The target was a YgiT-type zinc finger protein from Caudoviricetes.

Target sequence: MNYVMQKQTKMEQQPRMNLSIDQTLPVECEKCNHTFFQEALHIRKASGILTGTGQTTYMPIPVFACKACGHVNTEFLPKELKGLNSEE

Starting antibody Fv, with heavy chain (HC) and light chain (LC) each numbered sequentially: VH: EVQLLESGGGLVQPGGSLRLTCATSGFTLSRYSMSWVRQAPGKGLEWVSSYLGLSGKTYYADSVKGRFTISRDNSKSTLSLHMNSLRAEDSALYFCAKDGSPYTEVPGFDSWGQGTLVTVSS VL: DIQMTQSPSTLSASVGDRVTITCRASQSINRALAWYQQKPGKAPKLLIYTADDLLSGVPSRFSGSGSGTEFTLTISSLQPDDFATYYCQHRYNKVLTFGQGTKVEIK

Computed backbone of the complex, before any changes:
Amino acid sequence: MNYVMQKQTKMEQQPRMNLSIDQTLPVECEKCNHTFFQEALHIRKASGILTGTGQTTYMPIPVFACKACGHVNTEFLPKELKGLNSEE
Amino acid sequence: EVQLLESGGGLVQPGGSLRLTCATSGFTLSRYSMSWVRQAPGKGLEWVSSYLGLSGKTYYADSVKGRFTISRDNSKSTLSLHMNSLRAEDSALYFCAKDGSPYTEVPGFDSWGQGTLVTVSS
Amino acid sequence: DIQMTQSPSTLSASVGDRVTITCRASQSINRALAWYQQKPGKAPKLLIYTADDLLSGVPSRFSGSGSGTEFTLTISSLQPDDFATYYCQHRYNKVLTFGQGTKVEIK
């Protein structure tokens, strides 16, 4: 088993049906302030020794990356990966 | 449509102060980031300062930090640059520029004024 | 700080030539790069944003490419209107640094 694509990420939420756009704010890229994002995959790998299978296992993590600078806001990272942005 | 008109440039002595004003029209000023960019005679473009449209945060080039203050008056549709402690190296044509960010897919200075000339000489 | 270095500083070319201008960033800026054209006595004009996206109304002979640290602006067939100075600008963070410029002049 090389990987299992997660069906849903932590960033996905059900919209509230009675919210209007006037009650919302755009999300800004925390690095460059652009407000348009694109879907991307952050891919991690695990050694076959660690998994006991003898093969590298890949774990794709869906994220939203800034369309201008490529930055992934901390709020779009799983808890375990939020520290990656603090090394700027 | 989009129009930017700078004013307030002139001749000033070192250590003096000036206030540049950019009159804007044809867009909602409060929605877009705005910047000042300068160009010394015969030289390249130098970014000076930005006023972010959504957050309202301000940013400055190291060369002007502590001396220049960018401000915005949405009711008058104006952007201003207050310049203090002026030096000879601040002599330049100062442009006001509108950013396509954050409300369009165009991250860049998509509209510019014609500039106002600042000359700092003893 | 991210430094932007353009090459060449000056380029002599004839109408119809293919012109290529290079911009290098001191660290990766992903695709956060814009290109501007400036003619003497005029304000700059935006040509390309996000490394390779052509602004509406800019002639299709202009193109951009690159990502990371190295970027190019190409004019496929130089026209008389294209003799100008060209600037790259990173937009990777809140400091919006320009390159020093490349002047394209008549051979």

All structures and outcomes here were computed, and none was tested by experiment.

The first round made LC Lys94Asp in CDR-L3, where the lysine hydrogen-bonded to the backbone of target Glu30 and Lys31. The variant had lower predicted affinity than the baseline, the best design so far, and was dropped. Its pose was uncertain, but aspartate is short and cannot donate those bonds.

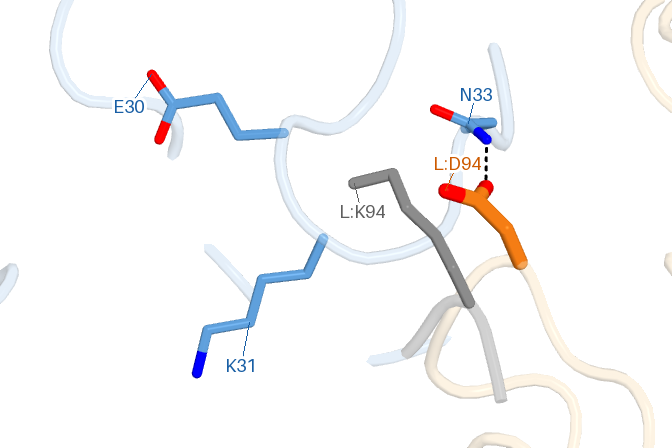
LC Lys94Asp, with the old side chain gray, the new one orange, and target Glu30, Lys31 and Asn33 blue. Each close-up shows one of several predicted models, with close polar atoms joined by dashes; only those that persist from model to model count as bonds in the text.

HC Thr104Ser trimmed a CDR-H3 residue that grazed target His34 and Phe36. The variant seemed, in the model, to bind about as strongly as the baseline, which was kept. No reliable pose emerged, though the methyl group apparently mattered little.

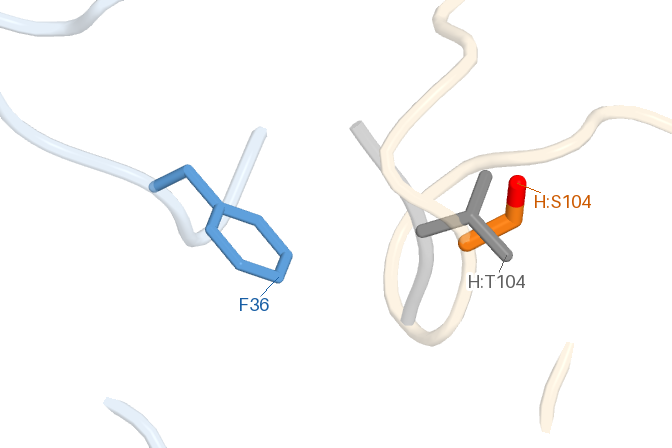
HC Thr104Ser near target Phe36, overlaid on the baseline pose.

LC Thr50Met lengthened a CDR-L2 side chain at the fringe of target Lys67 and Ala68. The predicted effect on binding was neutral, and the baseline stood. The variant could not be placed with confidence; this peripheral position may simply contribute little.

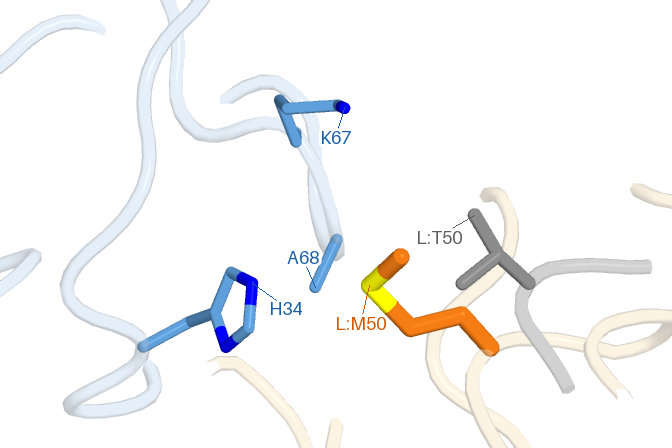
LC Thr50Met near target His34, Lys67 and Ala68.

The next round combined HC Leu54Glu, HC Tyr103Ser and LC Ala32Pro. Leu54, in CDR-H2, lay against target Pro26 and Glu28, and Tyr103 against Pro26. Ala32 touched target Cys69 and shared a backbone hydrogen bond with Ala68. Predicted affinity fell, and the set was discarded. With no dependable pose, the cause remained open: glutamate might repel target Glu28, and proline has no backbone NH to donate.

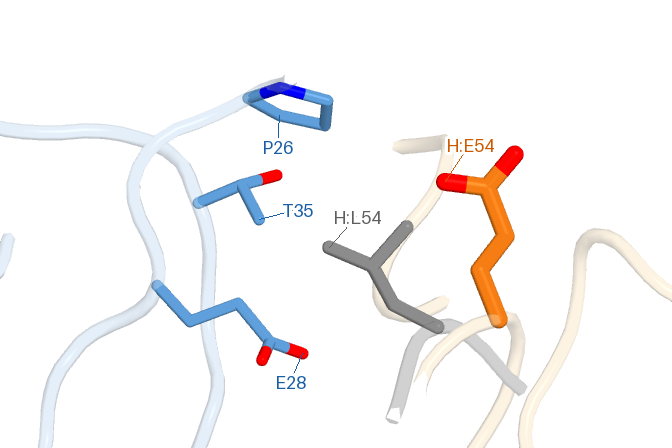
HC Leu54Glu near target Pro26, Glu28 and Thr35, overlaid on the baseline pose.

HC Pro107Met replaced a CDR-H3 ring that rested on target His34 and Ala68. The variant appeared in the model to bind less strongly than the baseline and was set aside. Its contacts were unresolved, but a flexible chain may suit this surface less well than a compact ring.

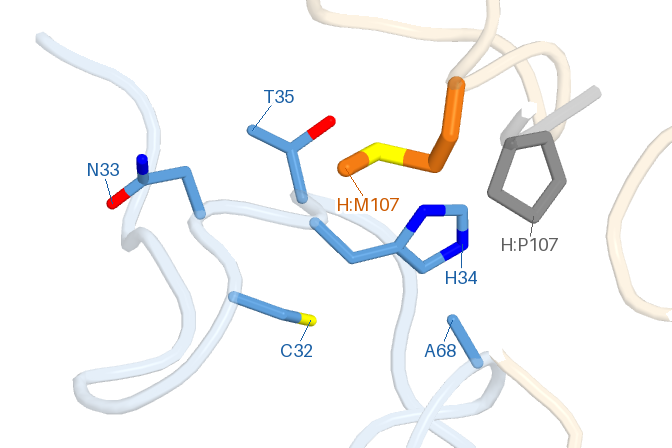
HC Pro107Met near target Cys32, His34 and Ala68.

HC Tyr103Asp, HC Thr104Ser and LC Arg31Ile were then made together. Tyr103 leaned on target Pro26, Thr104 brushed His34 and Phe36, and Arg31 just reached Ala68. The computed effect was favorable for binding, and all three entered the baseline.

Ser104 formed a backbone hydrogen bond to target His34, while Asp103 only skimmed Thr35 and Phe36, and Ile31 skimmed Lys67 through Cys69. HC Pro102 gained packing on target His34 and a backbone-to-backbone bond with Thr35, although LC Tyr92 lost its contact with Cys69. CDR-H3 may have settled more closely onto the target. No single mutation could be credited, and Thr104Ser alone had been neutral.

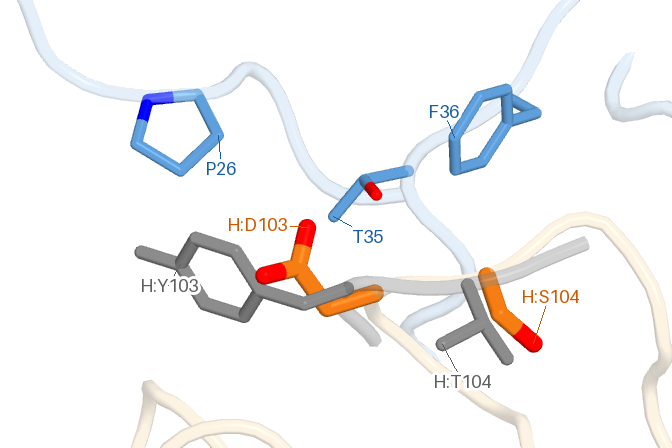
HC Tyr103Asp and Thr104Ser near target Pro26, Thr35 and Phe36.

HC Ser104Pro altered the residue whose backbone now bonded to target His34. Predicted affinity was far below the baseline, so serine stayed. The pose was unreliable, but proline restricts the backbone and removes its NH, either of which could disrupt that bond.

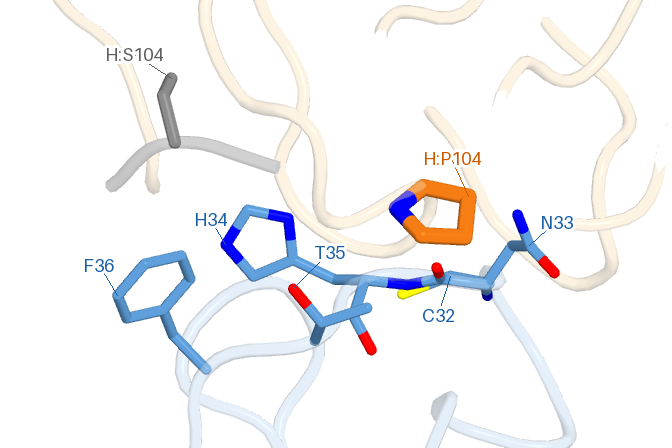
HC Ser104Pro near target His34, Thr35 and Phe36, overlaid on the baseline pose.

LC Asn30Asp put a charge on a CDR-L1 residue packed against target Cys69. The model suggested much weaker binding than the baseline, and asparagine was retained. No clear pose was found. Since the two side chains are nearly the same shape, the likely cost was desolvating a carboxylate or losing the amide donor.

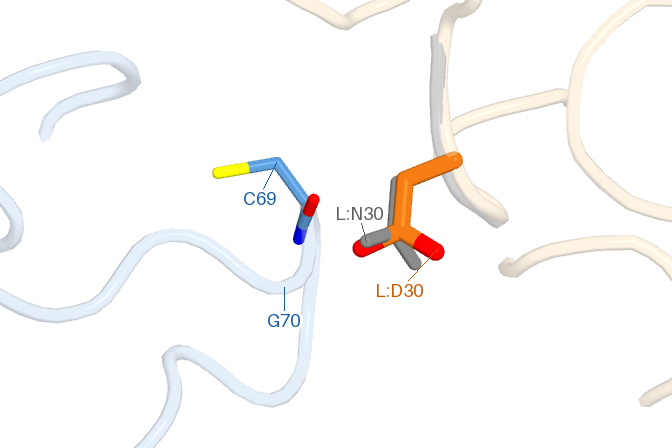
LC Asn30Asp near target Cys69 and Gly70, overlaid on the baseline pose.

Another round joined HC Ser104Arg, HC Pro107Leu and LC Asn30Ile. The original residues supplied, respectively, the backbone bond to target His34, packing on His34 and Ala68, and packing on Cys69. The predicted effect was strongly unfavorable, and none was kept. Three contact points had changed at once, and no trustworthy pose showed which mattered.

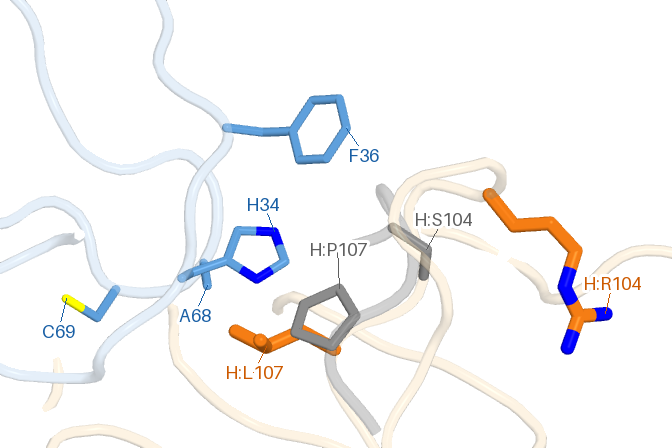
HC Pro107Leu and Ser104Arg near target His34, Phe36 and Ala68, overlaid on the baseline pose.

LC Tyr92Trp enlarged the CDR-L3 ring lying against target Lys31. The variant had lower computed affinity than the baseline and was dropped. Its placement was doubtful; the indole may have fitted poorly, or the tyrosine hydroxyl may have been missed.

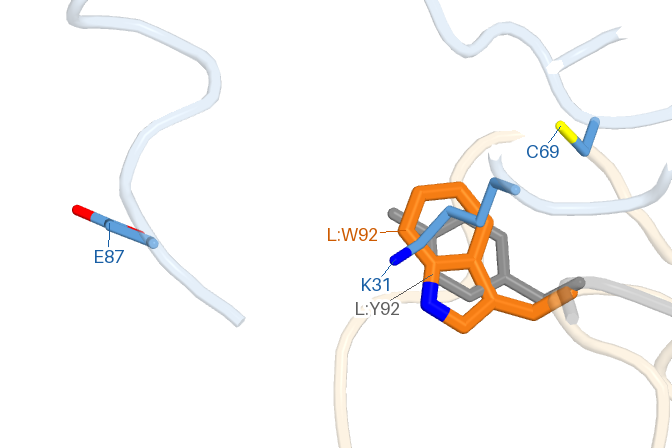
LC Tyr92Trp near target Lys31, Cys69 and Glu87.

HC Ser101Arg exchanged a small CDR-H3 residue that hydrogen-bonded to target His34. It seemed from the prediction to bind less strongly than the baseline, which stood. The new contacts could not be established, but a long, charged side chain might crowd this spot.

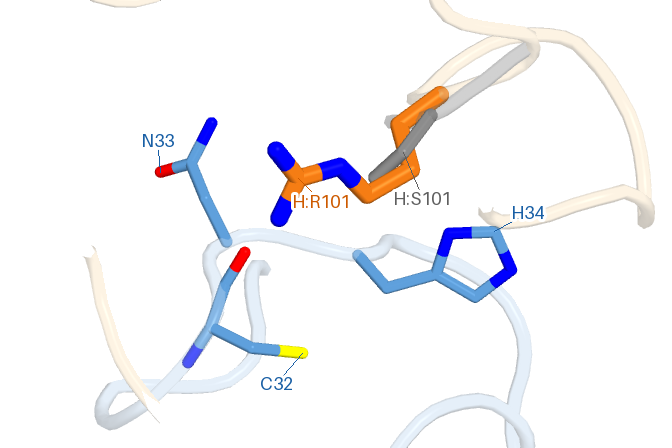
HC Ser101Arg near target Cys32, Asn33 and His34, overlaid on the baseline pose.

HC Pro107Phe returned to the proline on target His34 and Ala68. The computed effect was strongly favorable for binding, and the variant became the baseline.

Phenylalanine kept both contacts and also reached target Cys32. LC Asn30 gained packing on target Ala68, while LC Ile31 packed on Lys67 and bonded backbone to backbone with Ala68. HC Ser101 and Pro102 lost their contacts with target His34, and Pro102 its backbone-to-backbone bond with Thr35. A broad, rigid ring probably filled the site better than proline or methionine and helped seat CDR-L1, outweighing those losses.

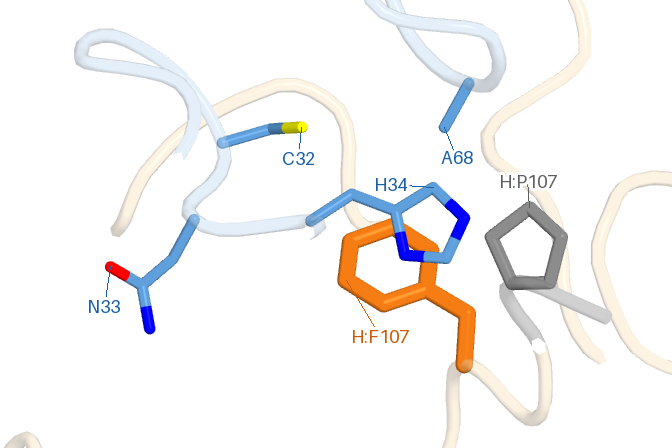
HC Pro107Phe near target Cys32, His34 and Ala68.

HC Phe107Ser removed that ring from target Cys32, His34 and Ala68. Predicted affinity was far lower than the baseline's, so phenylalanine remained. Serine made only a glancing contact with target His34, supporting the inference that the ring's packing was important.

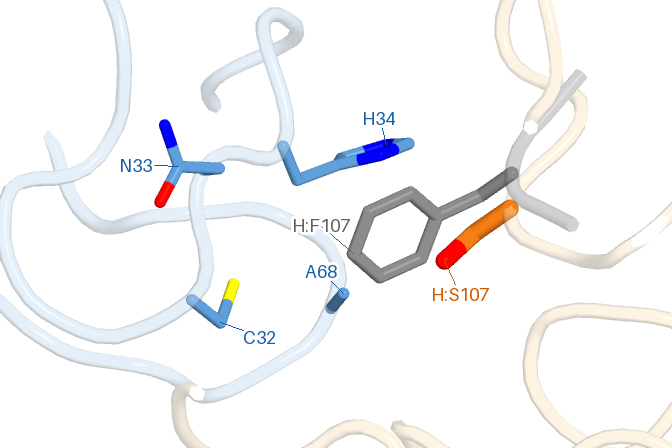
HC Phe107Ser near target Cys32, His34 and Ala68.

HC Asp103Thr, LC Tyr92Asn and LC Asn93Gln came next. Asp103 grazed target Pro26 and Phe36, and Asn93 grazed Lys31 and Cys32. In this baseline, Tyr92 hydrogen-bonded to target Lys31 and packed on it and Cys69. The variant was modelled to bind much less strongly and was discarded.

Thr103 held no steady contact, and Asn92 and Gln93 touched the target only lightly. HC Glu105 lost its salt bridge to target Lys67, although LC Asn30 gained a hydrogen bond to the Ala68 backbone and LC Ala32 packed on Cys69. Losing the tyrosine and the salt bridge plausibly contributed, but no mutation was isolated.

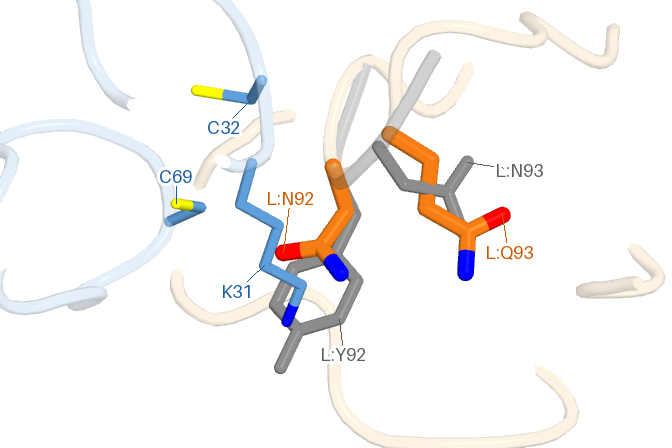
LC Tyr92Asn and Asn93Gln near target Lys31, Cys32 and Cys69.

A further round combined HC Arg31Ile, HC Phe107His and LC Tyr92Val. Arg31, in CDR-H1, scarcely met target Pro26, whereas Phe107 covered Cys32, His34 and Ala68, and Tyr92 held Lys31 and Cys69. The predicted effect was strongly unfavorable, leaving the baseline unchanged. No convincing pose resulted. Swapping one well-packed ring for a more polar one and another for a short branch could explain the decline.

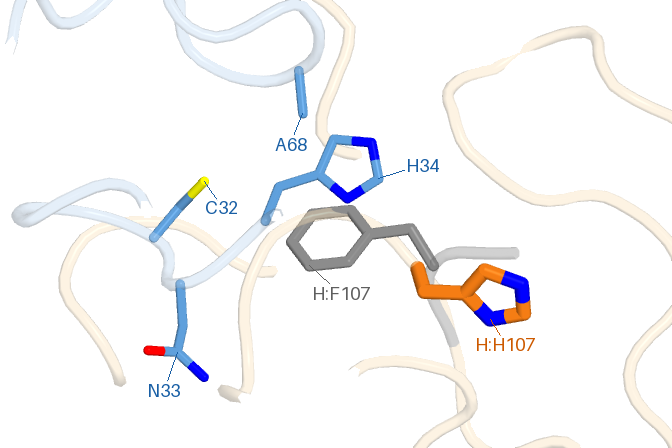
HC Phe107His near target Cys32, His34 and Ala68, overlaid on the baseline pose.

HC Arg31Ile was also tried with HC Ser55Asn and HC Glu105Asp. Arg31 and Ser55 lay at the edge of target Pro26 and Glu28, respectively, while Glu105 packed on Phe36 and formed a salt bridge with Lys67. Computed affinity was far below the baseline, and the set was dropped.

Ile31 had no lasting contact, Asn55 hydrogen-bonded to target Glu28, and Asp105 kept the salt bridge but lost the Phe36 packing. The shorter acid may have been costly, though these contacts did not clearly account for so large a fall.

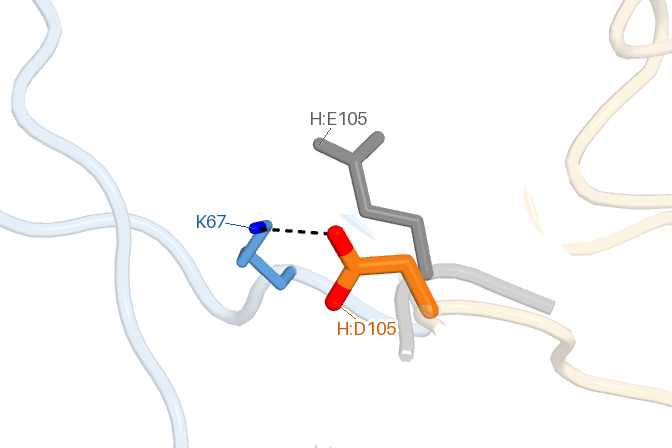
HC Glu105Asp near target Lys67, with the baseline binder overlaid on the variant's pose.

The best design carried HC Tyr103Asp, Thr104Ser and Pro107Phe with LC Arg31Ile. It was predicted to bind far better than the starting antibody, with moderate confidence in the interface.

Final sequence: VH: EVQLLESGGGLVQPGGSLRLTCATSGFTLSRYSMSWVRQAPGKGLEWVSSYLGLSGKTYYADSVKGRFTISRDNSKSTLSLHMNSLRAEDSALYFCAKDGSPDSEVFGFDSWGQGTLVTVSS VL: DIQMTQSPSTLSASVGDRVTITCRASQSINIALAWYQQKPGKAPKLLIYTADDLLSGVPSRFSGSGSGTEFTLTISSLQPDDFATYYCQHRYNKVLTFGQGTKVEIK

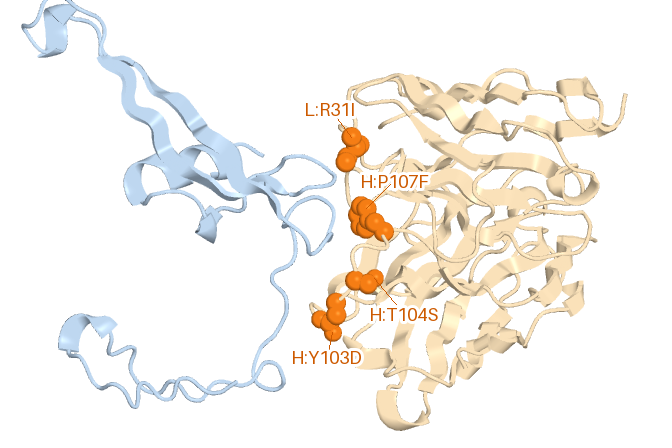
The final complex, with the target pale blue, the binder pale orange and the mutated side chains as orange spheres.

Against this target, the predictions favored a nonpolar aromatic ring at HC 107, covering target Cys32, His34 and Ala68. They also favored neutral asparagine at LC 30 beside target Ala68 and Cys69, tyrosine at LC 92 against Lys31 and Cys69, and lysine at LC 94 to bond to the Glu30 backbone.

Other contacts had less direct support. LC Ile31 and Ala32 bonded to the target Ala68 backbone, and HC Glu105 spanned Phe36 and Lys67. HC Leu54 covered target Pro26 and Glu28, HC Ser33 and Leu52 met Asn33, and HC Pro102 bonded to Thr35.

The predictions disfavored aspartate at LC 30 or 94, tryptophan at LC 92, arginine at HC 101, proline at HC 104, and methionine or serine at HC 107.